# An antibody Fv against a Thiotrichales HPt domain

The target was an HPt domain-containing protein from Thiotrichales, possibly a single domain of a larger protein. Its binding site lay across helices that presented hydrophobic side chains among polar and charged ones.

Target sequence: MMNILNEPSLDNAALAALKEATEEMFPEIIAVYLEDTPKRLALLQMAFDKNDIKAIQEEAHCLKGSSSNIGVLKLSKIFGEIERLSKNGTITNQNEYIQHAFSEFGHIQKSLIDFT

Starting antibody Fv: VH: DVQLQESGPSLVKPSQTLSLTCSVTGDSVSLHQWSWIRKFPGNRLEYMGYVNEKGESGYNPSLKSRISITRDTSKNQYYLDLNSVTTEDTATYYCANEDLDYWGQGTLVTVSA VL: DIVLTQSPATLSVTPGNSVSLSCRASQSVLGFLHWYQQKSHESPRLLIKFAMARNSGIPSRFSGSGSGTDFTLSINSVETEDFGMYFCQQSYPGPITFGGGTKLEIK

This is the structural model for those sequences.
């Protein structure tokens, strides 16, 4: 957890490159991410509450992918750790990671909007 | 683990500046964003603004000509200054973290002649 | 500014029954809608974050649903400690605003 917390929240170069490559579609890409991510975070939390390791792994994998694709770096790393821990059958630290993911997502949403 | 506590005067005269302090324990003011919120008589809540980890502040547009939120990282405190108060500024004032999940106990400030 | 309209203003319920509280936004807030409880002489307590996720330590009888403009807080089998004020709050696109509240009181 400590090494992930030191990661930058956003990969600004990746975001700038995505913005240039997608032009007028960039705001929609960010809006979709901002709309979908809290829904999947809630599903991840529900999967944790049910001790559903497979669902945890699947939701973390999707969240990792969508975050890394647009340059949401710290969140991608957090979801990567949740996925890694779920593959090992370990759930003891996952709630802490999930709570940090909620906090980080709320923290960066303004920065993402400002890129558009 | 995080605890916030408001302090300051409970009575302020109209036209004066309302000044409040939030003391933070269990976390570092320098590492996070911190907020001020107030609740008016009649249960209306208003988000007032924040100071972030870079020391930059953002304010509710309805207040931005009168409000200042600052911090002192060496004291682990942050502050609210609200200028030119009127009786309409009578409210309970809360400090809170960025996620608004840790709140101070609140302090009632009455603006009265 | 985004206006959050909560209904009903007051809801009277016998303990053990279930209730639903409504919050409607004047424009889409996506999933950035949060619910608070505030009892007399207490600070607000975050119940539900991001429309559906219970905050740590919140009993499972509380649940949230909705997205966009229409949101619901549900309390299954209301307990005596649940009476008080309930507020919704949006954090997108900002500035942050709160609803006018619903008072939950004993019938």
């Amino acid at each position: 957890m400590m090494n992930i917390l030191n990661e930058p929240s956003l990969d600004n170069a990746a975001l700038a490159a995505l913005k240039e490559a997608t032009e007028e579609m960039f705001p929609e890409i960010i809006a979709v991410y901002l709309e979908d991510t809290p829904k999947r975070l809630a599903l991840l939390q529900m999967a944790f509450d049910k001790n559903d390791i497979k669902a945890i792994q699947e939701e973390a994998h999707c969240l990792k992918g969508s975050s890394s694709n647009i340059g949401v770096l710290k969140l991608s790393k957090i979801f990567g750790e949740i996925e890694r821990l779920s593959k090992n059958g370990t759930i003891t630290n996952q709630n802490e990671y999930i709570q940090h993911a909620f906090s980080e997502f709320g923290h960066i949403q303004k920065s993402l909007i400002d890129f558009t | 683990d995080v605890q916030l506590q408001e302090s300051g005067p409970s009575l302020v005269k109209p036209s004066q500046t309302l000044s409040l302090t939030c003391s933070v324990t269990g976390d570092s003011v320098s590492l996070h964003q911190w907020s001020w919120i107030r609740k008016f008589p009649g249960n209306r809540l208003e988000y007032m603004g924040y100071v972030n980890e870079k020391g930059e502040s953002g304010y509710n547009p309805s207040l931005k000509s009168r409000i200042s939120i600052t911090r002192d990282t060496s004291k682990n405190q942050y502050y609210l200054d609200l200028n030119s108060v009127t009786t309409e500024d009578t409210a309970t004032y809360y400090c809170a973290n960025e996620d608004l999940d840790y709140w101070g106990q609140g302090t009632l400030v009455t603006v009265s002649a | 500014d985004i206006v959050l309209t909560q209904s009903p203003a007051t809801l009277s319920v016998t303990p053990g029954n279930s209730v639903s509280l409504s919050c409607r936004a004047s424009q889409s807030v996506l999933g950035f809608l949060h619910w608070y409880q505030q009892k007399s002489h207490e600070s607000p307590r975050l119940l539900i974050k991001f429309a559906m996720a219970r905050n740590s330590g919140i009993p499972s009888r509380f649940s949230g649903s909705g997205s966009g403009t229409d949101f619901t807080l549900s309390i299954n089998s209301v307990e005596t400690e649940d009476f008080g004020m309930y507020f919704c709050q949006q954090s997108y696109p900002g500035p942050i605003t709160f609803g006018g509240g619903t008072k939950l009181e004993i019938k």

All structures and binding outcomes here were computed predictions, and none came from an experiment. Residues are numbered sequentially along each chain, not by an antibody convention.

At the start, light-chain Phe32, Phe50 and Ala53 covered a patch formed by target Leu34, Pro38, Phe102 and Phe105. Nearby, heavy-chain Glu98 and Asp99 hydrogen-bonded to target His107 and Ser103, respectively. Each round applied replacements to the best design so far, called the current lead.

## The light-chain face

In round 1, the binder with light-chain K49R was predicted to bind about as avidly as the starting design, so lysine stayed. At this framework position, both side chains hydrogen-bonded to target Gln99 and rested against target Phe102. Either long, positively charged residue apparently could do the job.

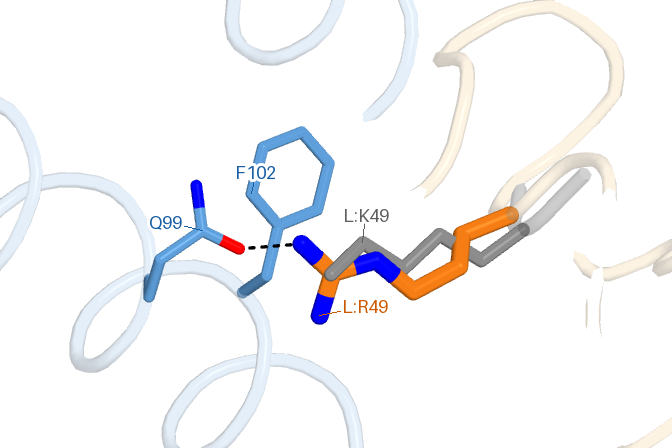
Light-chain K49R beside target Gln99 and Phe102, with the old side chain in gray, the new one in orange and target residues in blue. Each close-up shows one of several predicted models, with close polar atoms joined by dashes; a bond that most other predictions lack is treated as absent in the text.

In round 2, the light-chain A53Y variant showed poorer predicted binding and was dropped. Ala53, in CDR-L2, had sat against target Phe102, whereas the tyrosine variant could not be placed reliably. The large ring may have needed more room than this spot offered.

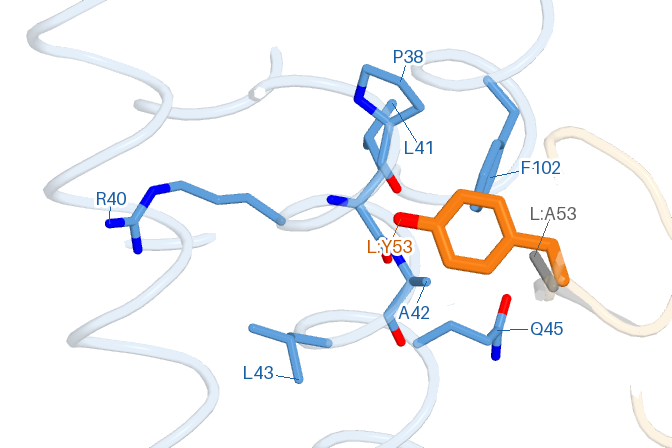
Light-chain A53Y laid onto the earlier pose, near target Pro38, Leu41, Ala42, Gln45 and Phe102.

Round 3 brought light-chain F32W+Y92W, and predicted affinity improved greatly over the current lead. In CDR-L1, Phe32 had touched target Leu34, Phe105 and Gln109. Trp32 kept those contacts, reached target Gly106 and hydrogen-bonded to the backbone of Leu34. Tryptophan offers a broader ring and an NH donor that phenylalanine lacks, which plausibly suited this surface.

In CDR-L3, Tyr92 had leaned on target Ile113, while Trp92 lay against target Gln109. Both replacements were carried forward, though this round could not divide the credit between them.

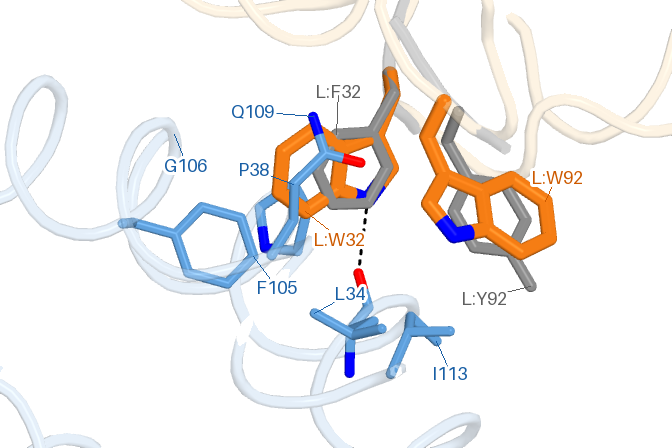
Light-chain F32W+Y92W with target Leu34, Pro38, Phe105, Gly106, Gln109 and Ile113.

When round 4 introduced light-chain S56G, the prediction was much looser binding, and serine was kept. Ser56 had only grazed target Asn95 and Gln99, yet the variant had no dependable binding pose. Such faint contacts did not explain the loss, although glycine might have made CDR-L2 too flexible.

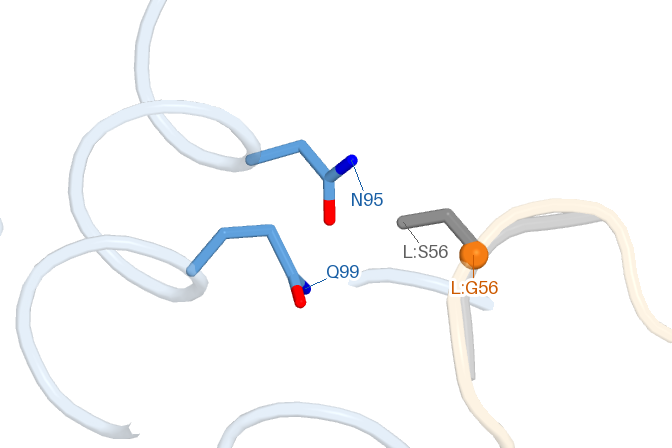
Light-chain S56G near target Asn95 and Gln99.

## The heavy-chain loops and their light-chain neighbours

In round 5, the binder with heavy-chain Q33E+E56K was expected to bind more avidly than the current lead, and it became the new lead. Gln33, in CDR-H1, had made no lasting contact, but Glu33 formed a salt bridge with target Lys110. Position 56, in CDR-H2, had no stable target partner before or after. The new charge pair was a plausible cause of the gain, but neither replacement was tested alone.

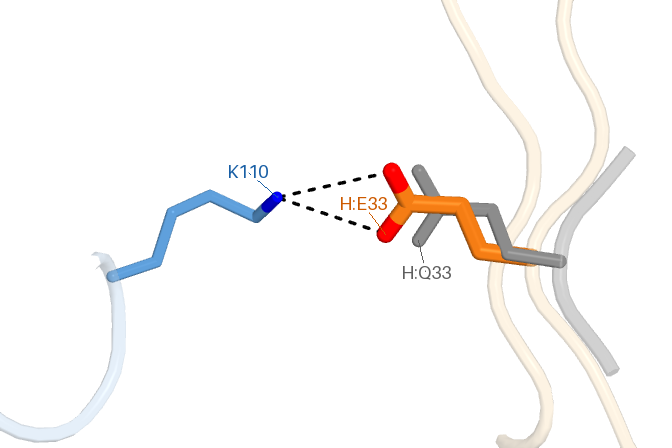
Heavy-chain Q33E with target Lys110.

In round 6, the variant with heavy-chain D99Q + light-chain A53G showed far poorer predicted binding and was discarded. Heavy-chain Asp99, in CDR-H3, had hydrogen-bonded to target Ser103, and light-chain Ala53 had fitted against target Ala42 and Phe102. No trustworthy pose emerged afterwards. The longer, neutral glutamine may have disturbed the hydrogen bond, while glycine removed a contacting methyl group. Either could have been responsible.

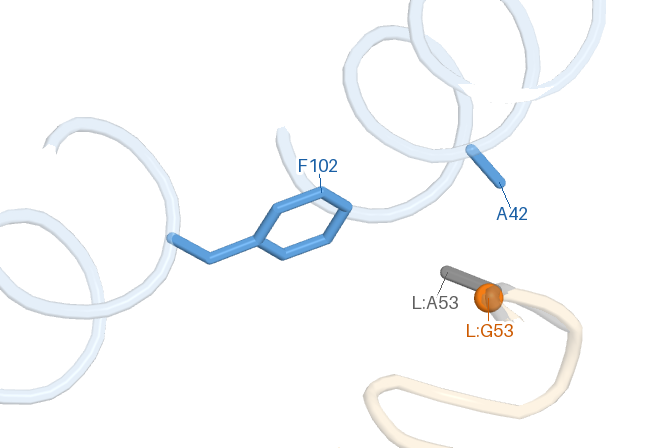
Light-chain A53G laid onto the earlier pose, beside target Ala42 and Phe102.

With heavy-chain Y50N+D99N in round 7, predicted affinity diminished, and the current lead stood. Tyr50 had brushed target Lys110, whereas Asn50 made no persistent contact. Asn99 only skimmed target Ser103 and Gly106, without aspartate's hydrogen bond. Because asparagine is similar in size, this suggested that the negative charge mattered, although losing the tyrosine ring could also have contributed.

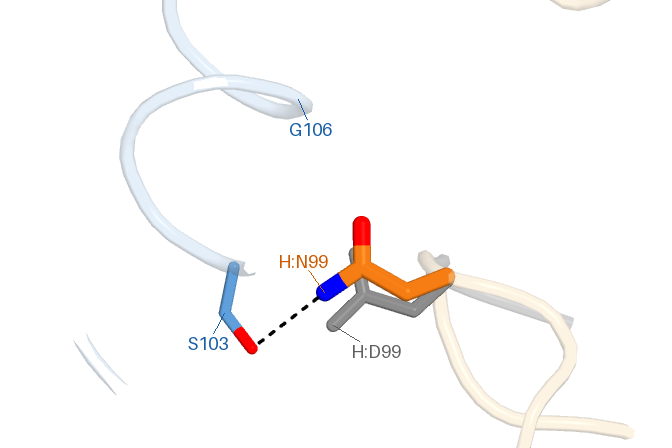
Heavy-chain D99N with target Ser103 and Gly106.

Introducing heavy-chain D99N + light-chain W32P in round 8 gave much looser modelled binding, and neither was kept. Heavy-chain Asp99 had bonded to target Ser103, while light-chain Trp32 had covered target Leu34, Pro38, Phe105, Gly106 and Gln109. The variant could not be positioned with confidence. Proline has neither a broad aromatic surface nor an NH donor, so it probably added to any cost of the asparagine.

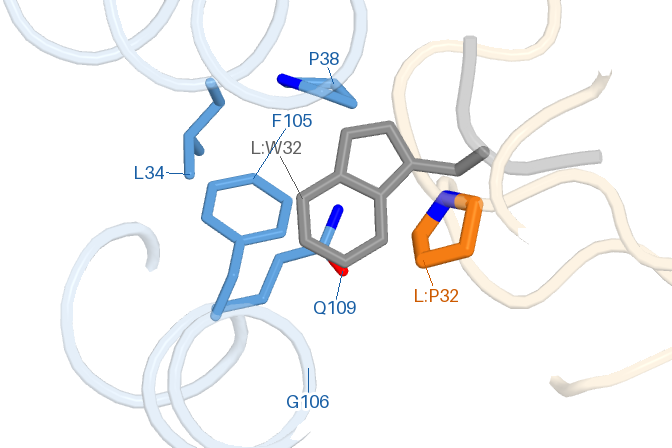
Light-chain W32P among target Leu34, Pro38, Phe105, Gly106 and Gln109.

## The aromatic patch

In round 9, the binder with light-chain W32F was predicted to bind far less avidly than the current lead, so tryptophan remained. The reversion removed the donor to the target Leu34 backbone, shrank the ring and left the pose uncertain. This single replacement showed that Trp32 mattered in the current lead, though it could not distinguish hydrogen bonding from packing.

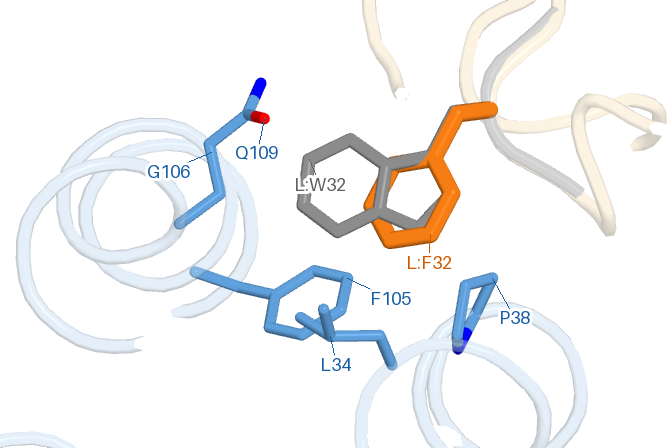
Light-chain W32F laid onto the earlier pose, with target Leu34, Pro38, Phe105, Gly106 and Gln109.

In round 10, the variant with heavy-chain E53Q + light-chain F50L showed far poorer computed binding and was set aside. Heavy-chain Glu53 had scarcely reached target His107, whereas light-chain Phe50 had nestled against target Pro38, Phe102 and Phe105. The variant gave no reliable arrangement. Aromatic rings pack well against proline and other rings, and the smaller, branched leucine may have filled that space poorly.

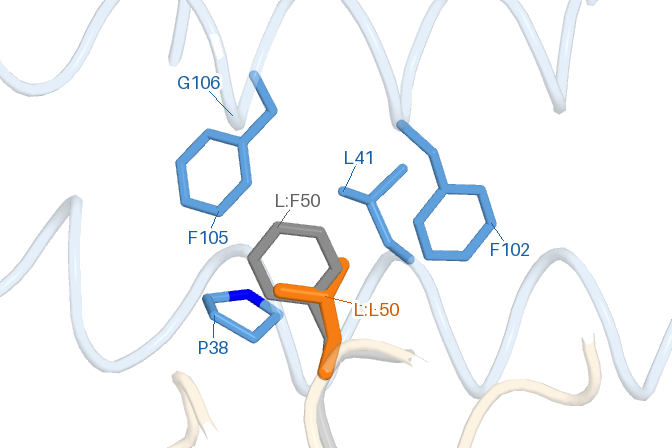
Light-chain F50L laid onto the earlier pose, with target Pro38, Phe102 and Phe105.

Round 11 combined heavy-chain E53P + light-chain F50L, and predicted affinity fell sharply, leaving the current lead in place. The same contacts were at stake, and again the pose was unresolved. The shared leucine was the simplest explanation for both rounds. However, both also removed heavy-chain Glu53, so an effect of losing that charge could not be excluded.

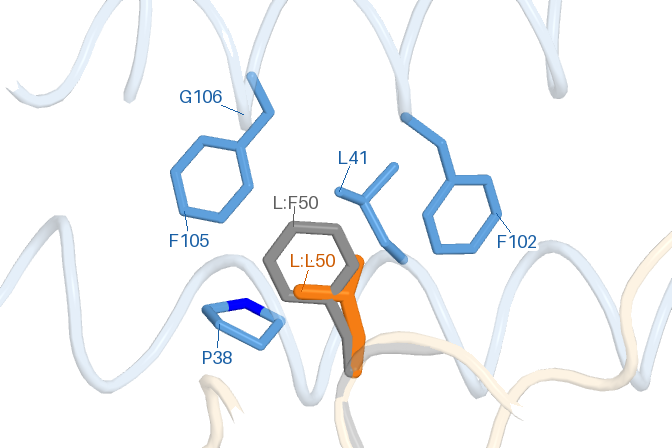
Light-chain F50L overlaid on the earlier pose, near target Pro38, Leu41, Phe102, Phe105 and Gly106.

## The polar rim and CDR-L3

When round 12 introduced heavy-chain D99L + light-chain K49N, much looser binding was predicted, and the pair was dropped. The original residues had hydrogen-bonded to target Ser103 and Gln99, respectively, and the variant had no convincing pose. Leucine's side chain cannot hydrogen-bond, and asparagine may have been too short to lie along target Phe102 and reach target Gln99.

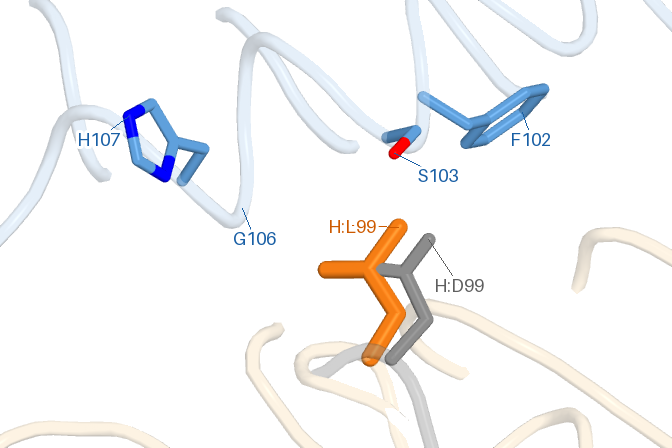
Heavy-chain D99L laid onto the earlier pose, with target Phe102, Ser103, Gly106 and His107.

In round 13, the binder with light-chain K49Q+R54F was expected to bind far less avidly than the current lead and was not retained. Light-chain Lys49 had engaged target Gln99 and Phe102, and light-chain Arg54 had formed a salt bridge with target Asp49. The new complex could not be modelled confidently. Both positive charges were gone, which probably left this edge poorly anchored.

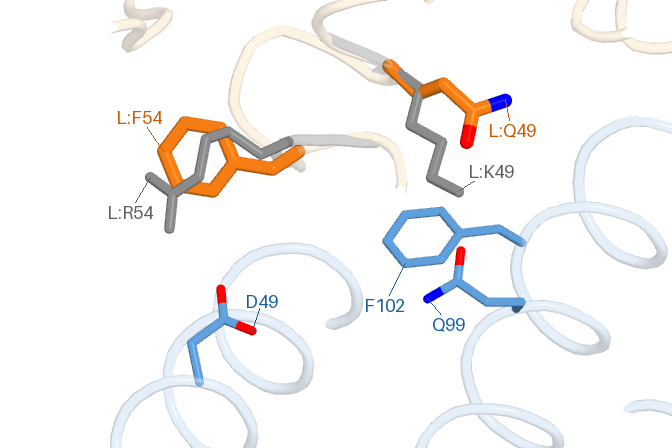
Light-chain K49Q+R54F laid onto the earlier pose, with target Asp49, Gln99 and Phe102.

In round 14, the light-chain K49S+R54S variant showed far poorer predicted binding and was also rejected. Neither serine held on to the target, and the binder shifted. Heavy-chain Asp99 lost its packing against target Ser103, light-chain Trp32 lost its bond to the target Leu34 backbone, and light-chain Leu30 moved from target Glu35 to Pro38.

Heavy-chain Glu53 gained a hydrogen bond to target His107, and heavy-chain Lys56 a salt bridge with target Asp114, but these did not compensate. Together, the long basic side chains seemed to help set the binder's orientation.

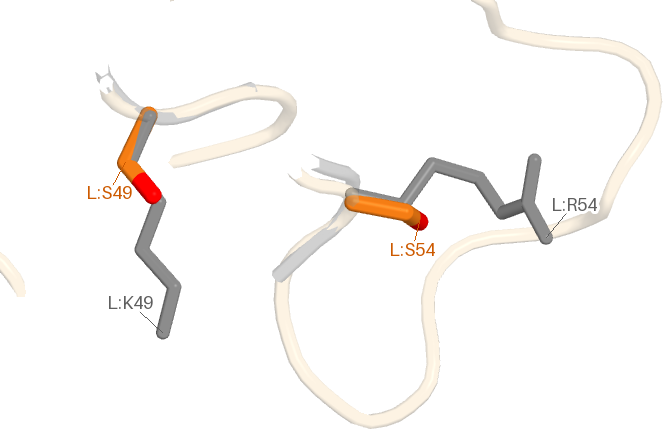
Light-chain K49S+R54S, with the old binder laid onto the new pose and no target residue close enough to draw.

With light-chain P93R in round 15, predicted affinity improved over the current lead, and the replacement was kept. Pro93 had no consistent target contact, and Arg93 only grazed target Ile113. Its neighbour, light-chain Trp92, however, gained a backbone hydrogen bond to target Gln109. The benefit may therefore have been indirect, with removal of the rigid proline letting CDR-L3 settle against the helix.

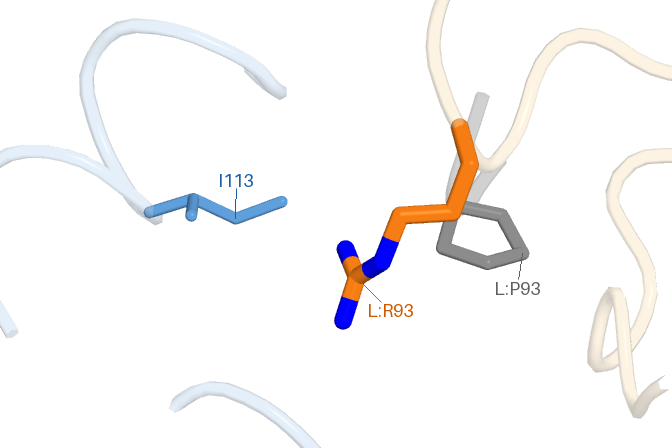
Light-chain P93R beside target Ile113.

## The interface as a whole

The best design carried heavy-chain Q33E+E56K and light-chain F32W+Y92W+P93R. It was predicted to bind far better than the start, with a confidently modelled interface.

Final sequence: VH: DVQLQESGPSLVKPSQTLSLTCSVTGDSVSLHEWSWIRKFPGNRLEYMGYVNEKGKSGYNPSLKSRISITRDTSKNQYYLDLNSVTTEDTATYYCANEDLDYWGQGTLVTVSA VL: DIVLTQSPATLSVTPGNSVSLSCRASQSVLGWLHWYQQKSHESPRLLIKFAMARNSGIPSRFSGSGSGTDFTLSINSVETEDFGMYFCQQSWRGPITFGGGTKLEIK

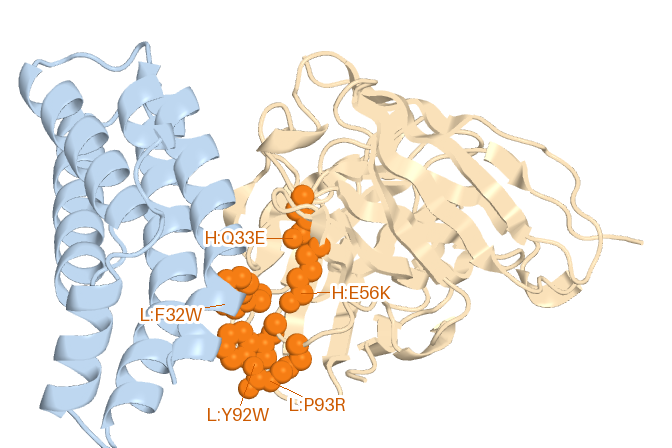
The final complex, with the target in pale blue, the binder in pale orange and side chains that differ from the start as orange spheres.

The predictions favored an aromatic light-chain centre over target Leu34, Pro38, Phe102 and Phe105. The clearest preference was tryptophan at light-chain 32, offering both a broad ring and a hydrogen-bond donor. Phenylalanine appeared to suit light-chain 50, and a small alanine light-chain 53. In CDR-L3, Trp92 with arginine beside it was favored, and its ring ended up against target Leu34 and Ile113.

Around that centre, the predictions favored lysine or arginine at light-chain 49, arginine at light-chain 54 facing target Asp49, and aspartate at heavy-chain 99 facing target Ser103. The latter two preferences rested on paired replacements. Heavy-chain Glu98 and light-chain Met52 and Ser91 kept their contacts but were never varied. Heavy-chain Q33E+E56K helped as a pair, although the salt bridge to target Lys110 was not among the final design's steady contacts.

The predictions argued against shrinking the central aromatics, crowding light-chain 53, stripping charges from the rim, or placing glycine at light-chain 56.